# Fitting a minibinder to a chitin-binding domain

Exposed aromatic rings pose a chemical problem: a binder has to cover their greasy faces while accommodating the hydroxyls, charges and backbone groups among them. This site, on a chitin-binding type-2 domain-containing protein from Pancrustacea, presents such a mixture. All structures and outcomes here are computed predictions that no experiment has verified.

Target sequence: MESTSWTIALSAVVALLYVHWAASQGALEYPTYNEVPQGLMFSCSSRPPGYYADPQAQCQVWHWCLPSGAMYSFLCPNGTVFNQAVRVCDWWFNVDCPSSPDRYNVNDDLYRDAKGNYI

Starting binder, 89 residues: MKNKYEAFMDVEKNKNGKLYAFILLEKYSKDPKFPPRTMDYAYKEVKDKEDAIDFFKKEVKKKHGIEVDKIDEEENEDGLFRVSMSGEK

A model of the two together, with the target as the first chain:
Amino acid sequence: MESTSWTIALSAVVALLYVHWAASQGALEYPTYNEVPQGLMFSCSSRPPGYYADPQAQCQVWHWCLPSGAMYSFLCPNGTVFNQAVRVCDWWFNVDCPSSPDRYNVNDDLYRDAKGNYI
Amino acid sequence: MKNKYEAFMDVEKNKNGKLYAFILLEKYSKDPKFPPRTMDYAYKEVKDKEDAIDFFKKEVKKKHGIEVDKIDEEENEDGLFRVSMSGEK
Repeated sequence: MESTSWTIALSAVVALLYVHWAASQGALEYPTYNEVPQGLMFSCSSRPPGYYADPQAQCQVWHWCLPSGAMYSFLCPNGTVFNQAVRVCDWWFNVDCPSSPDRYNVNDDLYRDAKGNYI
Repeated sequence: MKNKYEAFMDVEKNKNGKLYAFILLEKYSKDPKFPPRTMDYAYKEVKDKEDAIDFFKKEVKKKHGIEVDKIDEEENEDGLFRVSMSGEK
């Protein structure tokens, strides 16, 4: 009973717990949410309508703000996050998620009439 | 190998009382060389529910190449409504 089985079993358990915990915390290099998490602070209030990455969810979540202020939230597939500059889910390694709010202004031309007024 | 397609429409009145349809179109690619999910959008002033659904079907065909046969509708108490579809091609 030279503890090789203990070592393997303990390591496997720790690895499984870490993967499970990390997935729920978004601690890996990319987030792996199964659904839009609760407690996100993002709001469409006082924002132009458009498409917004949510850095609190490591940009795996993005929000669709309608001209009415209504919000729909979406989840990029695991391994991808919302690329704010081009407004697509993109491979995580192509996206600098924390800087996404600096690009929110890409939405400024959306939902406007010919005079430049919001519709 | 089939791609998955989804489309969503929200129909609402703007601040001037005009009815607008807002469409989000989504394509899920299985090819690892391309982004696994791409989006497109369209919007237009519409006259009524029938006009909005016609616009939705035209945009799905234009952007996804899919003839929409079945849609899922949800209508709220204010007469505003949402439409969705999913499909493979």

Each variant carries one binder mutation and is compared with the parent sequence, the best design so far.

## The binder's second strand and outlying positions

What is the predicted effect of Leu80Phe on binding? Negligible. Neither side chain makes lasting contact with the target from this fifth-strand position, and leucine stays.

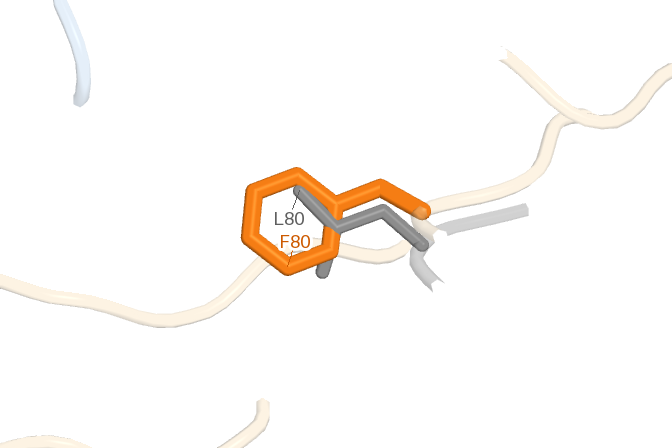
Leu80Phe, with the old side chain gray and the new one orange; target residues, blue in other close-ups, are too distant to draw. Throughout, dashed lines are the polar contacts of just the one model drawn; the description keeps to bonds found in a majority of the models.

Does Phe22Trp improve affinity? No, predicted affinity drops. Both rings lie against target Trp64, Leu66, Pro67, Tyr111 and Ile119, but nearby contacts disappear, including binder Tyr43's hydrogen bond to the target backbone. The larger indole may displace its neighbours.

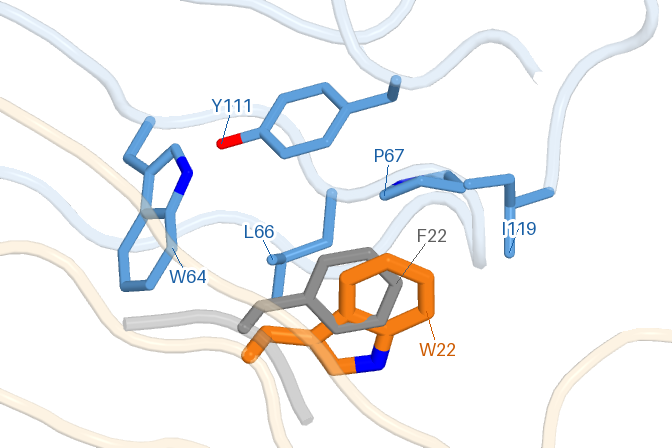
Phe22Trp among target Trp64, Leu66, Pro67, Tyr111 and Ile119.

Does the Asp72Glu variant retain less affinity than the parent sequence? No, it is expected to retain about the same. Neither acid engages the target from the fourth strand, and aspartate remains.

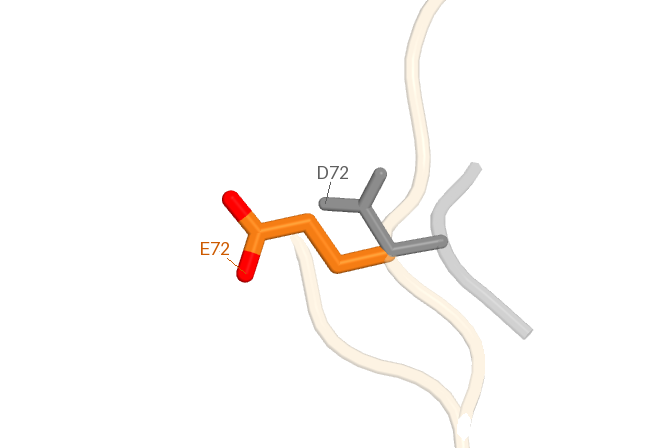
Asp72Glu, with no target residue near enough to show.

Should Tyr20Asp be considered a gain-of-binding variant? No, it loses binding in the model. Tyrosine rests on target Ile119, whereas the short, charged aspartate finds no partner. Binder Asn14 and Phe22 also lose Ile119, suggesting that the ring supports a small cluster.

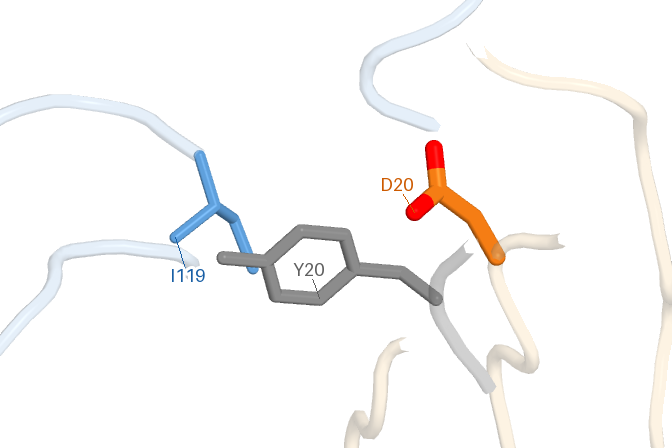
Tyr20Asp beside target Ile119.

Is Tyr20Leu a downgrade? No, it is predicted to be a lateral move. Leucine preserves the contact with target Ile119, so nonpolar bulk seems sufficient here. The parent sequence keeps tyrosine.

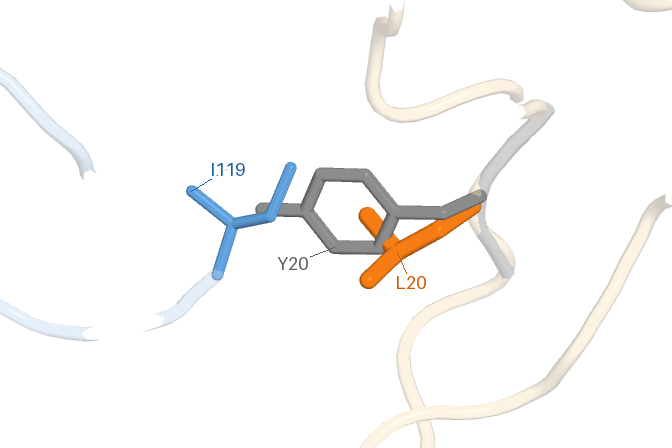
Tyr20Leu beside target Ile119.

## Across the face of the binder's sheet

True or false: Glu12Leu changes binding very little. False; predicted binding deteriorates. Leucine still touches target Leu66 but cannot reproduce glutamate's hydrogen bonds to the side chain and backbone of target Ser68, the likely cost. Farther away, binder Arg37 loses its backbone hydrogen bond with target Cys89.

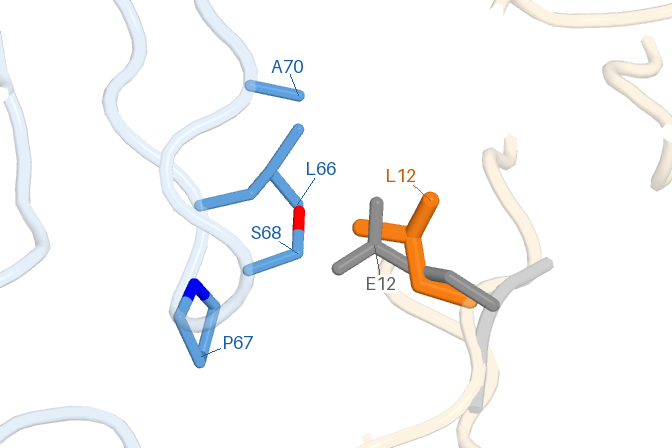
Glu12Leu near target Leu66, Pro67, Ser68 and Ala70.

Which word describes the computed binding consequence of Asp10His? Improvement. Like aspartate, histidine contacts target Leu66 and Tyr72 and hydrogen-bonds to the latter. Binder Glu12 shifts its packing from target Leu66 to Ser68, and binder Tyr41 gains a hydrogen bond to target Arg87. A largely neutral ring may suit these greasy neighbours better than a carboxylate does. His10 joins the parent sequence.

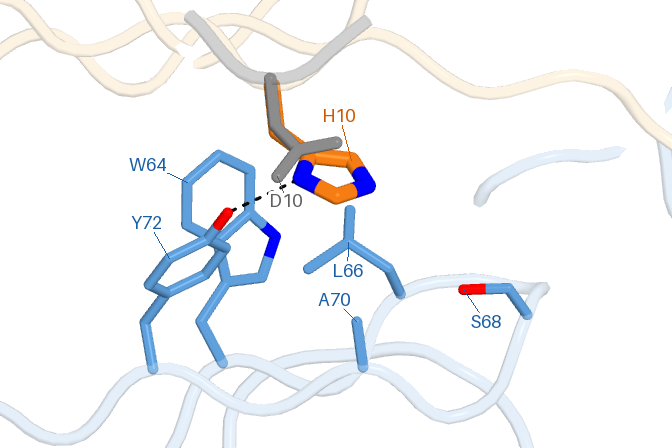
Asp10His with target Trp64, Leu66, Ser68 and Tyr72.

Could Met39Pro raise affinity? No, modelled affinity falls. Methionine reaches target Trp62, Phe82 and Val88, while proline reaches only Val88. Proline also lacks a backbone NH and fits strands poorly, so both lost packing and strain may contribute.

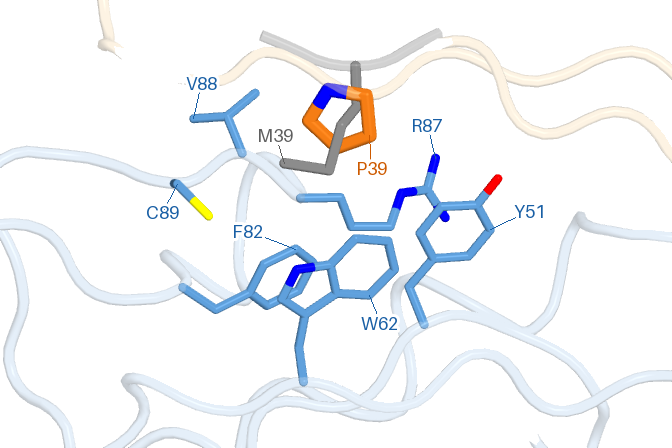
Met39Pro facing target Trp62, Phe82 and Val88.

Does Phe8His leave less affinity than the parent sequence has? Yes, less is predicted. Phenylalanine only grazes target Trp64, and histidine grazes Trp64 and Phe74. The contacts do not explain the decline, though a polar ring may be less welcome beside these aromatics.

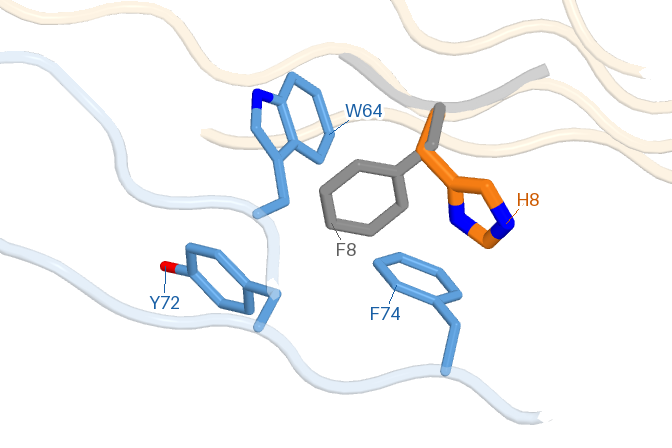
Phe8His near target Trp64, Tyr72 and Phe74.

Does Tyr41Phe count as a gain of binding? No, the prediction is neutral. The ring stays against target Tyr51, and packing against target Arg87 replaces the hydrogen bond to it. The hydroxyl appears dispensable, although tyrosine is retained.

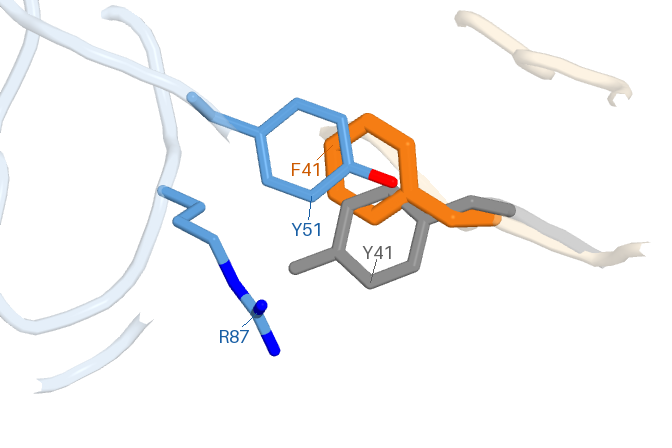
Tyr41Phe with target Tyr51 and Arg87.

Should we regard Phe22Val as a downgrade? Yes, a predicted downgrade. Valine keeps target Trp64 and Tyr111 but loses Leu66, Pro67 and Ile119, and binder His10 loses its hydrogen bond to target Tyr72. Since tryptophan also fares worse, phenylalanine seems well sized for this pocket.

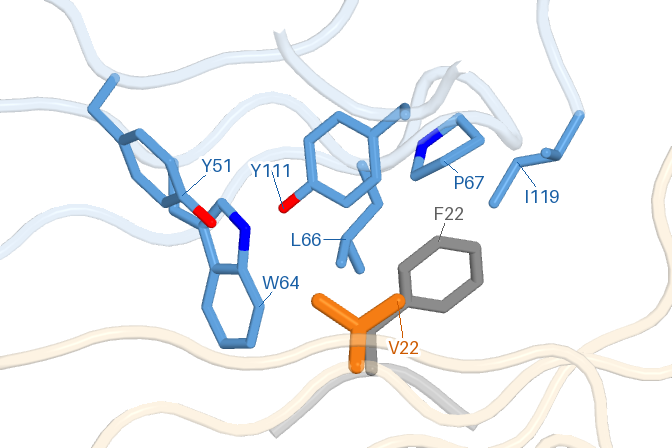
Phe22Val among target Trp64, Leu66, Pro67, Tyr111 and Ile119.

True or false: with binder His10 present, Glu12Leu makes little difference. False; predicted binding deteriorates sharply. Glutamate packs against target Ser68 and hydrogen-bonds to it, but the variant cannot be placed reliably on the target, so its contacts are unknown. Both leucine results suggest that this polar attachment matters.

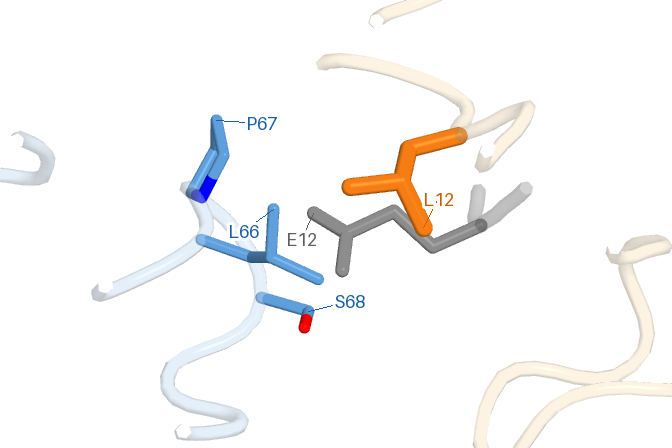
Glu12Leu with target Leu66, Pro67 and Ser68.

## The binder's loop, third strand and flanks

How does Pro36Gln leave predicted binding? Similar. Proline sits against target Thr80 and Trp91, while glutamine merely brushes Thr80, Cys89 and Asp90. The Trp91 contact therefore seems inessential, but proline stays.

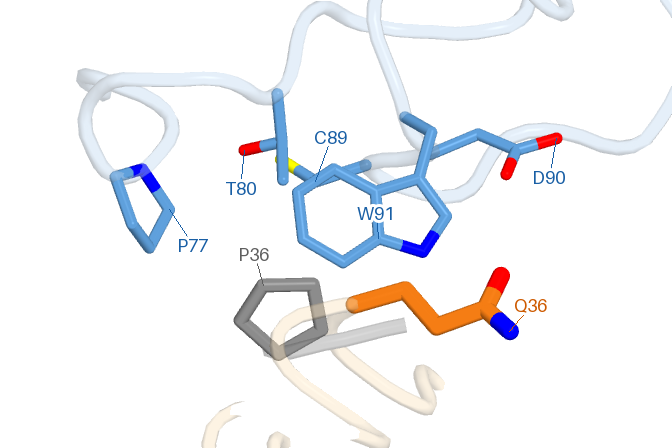
Pro36Gln near target Thr80, Cys89, Asp90 and Trp91.

Can you tell whether Arg82Ala improves affinity? It does not; computed affinity is steady. Arginine leans on target Tyr72, which alanine scarcely reaches, so this contact probably contributes little. Arginine is kept.

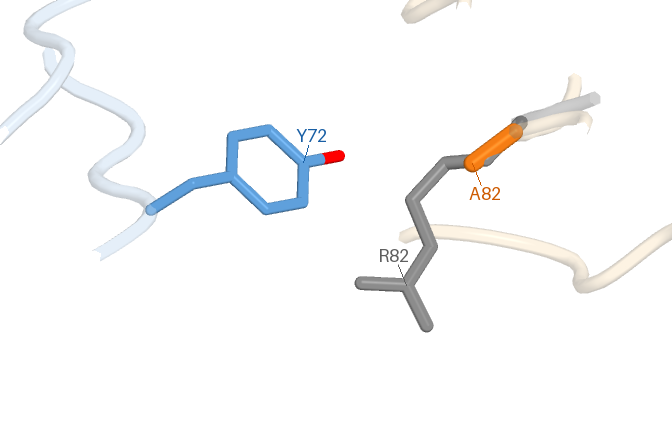
Arg82Ala beside target Tyr72.

Does the Arg37Met variant hold less affinity than the parent sequence? No, it is predicted to hold far more. Arginine touches target Cys89 and hydrogen-bonds to the backbone of target Leu75. Methionine gives up that bond, packs against target Trp62 as well as Cys89, and restores the backbone-to-backbone hydrogen bond with Cys89 seen in the starting design. A flexible, uncharged chain plausibly settles against the indole more easily, helping the backbones pair. Met37 is carried forward.

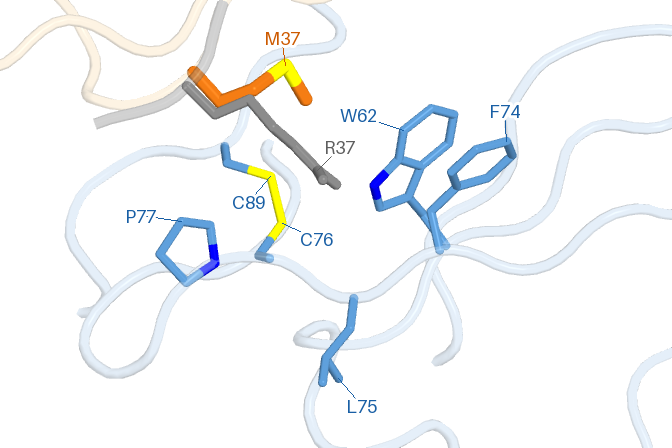
Arg37Met with target Trp62, Leu75 and Cys89.

Is Pro35Ile a gain-of-binding mutation? No, modelled binding is about the same. Both nonpolar residues meet target Val88, and isoleucine finds no further partner. Proline remains.

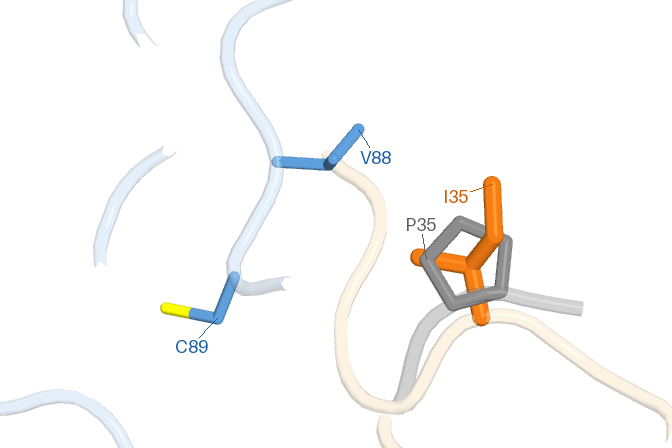
Pro35Ile near target Val88 and Cys89.

Is Tyr43Asp a step down from the parent sequence? No, the prediction is essentially a step sideways. Tyrosine lies against target Tyr111 and Ile119 and hydrogen-bonds to the backbones of Tyr111 and Arg112, whereas aspartate only skims Tyr111 and Ile119. Binder Tyr41 regains its bond to target Arg87, but the contacts do not clearly explain this tolerance. Tyrosine stays.

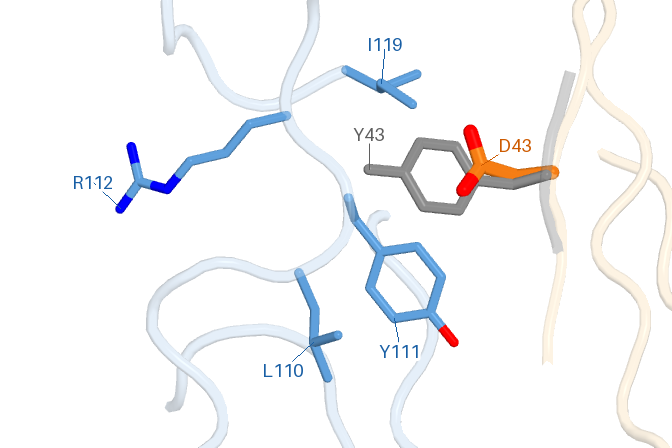
Tyr43Asp with target Leu110, Tyr111, Arg112 and Ile119.

## The whole interface

The best design combines Asp10His and Arg37Met and is predicted to bind far better than the starting binder.

Its sequence is: MKNKYEAFMHVEKNKNGKLYAFILLEKYSKDPKFPPMTMDYAYKEVKDKEDAIDFFKKEVKKKHGIEVDKIDEEENEDGLFRVSMSGEK

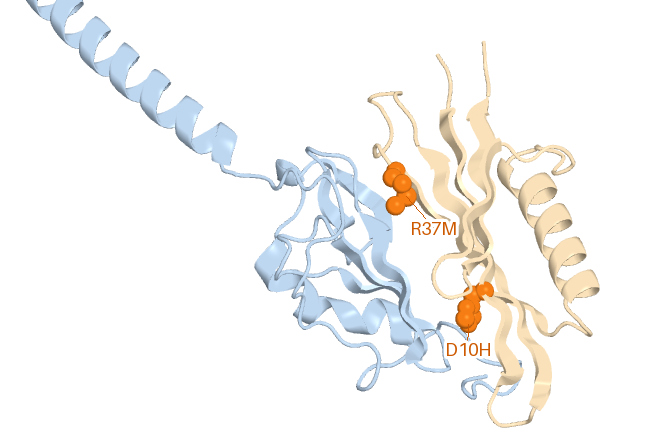
The final complex, with the target pale blue, the binder pale orange and the mutated side chains as orange spheres.

The predictions favor a nonpolar sheet face with selected polar attachments. On the binder, they favor methionine at 37 and 39 against target Trp62, with backbone pairing to target Cys89. Phenylalanine is preferred at binder positions 8 and 22, and either tyrosine or leucine at 20 can cover target Ile119. The favored polar residues are binder His10 beside target Tyr72 and binder Glu12 at target Ser68.

Binder positions 35, 36, 41, 43, 72, 80 and 82 each tolerate the substitution tried, without predicted gain. The changes the predictions discourage are a larger or much smaller side chain at 22, a short acid at 20, histidine at 8, proline at 39, and a nonpolar replacement for the hydrogen-bonding glutamate at 12.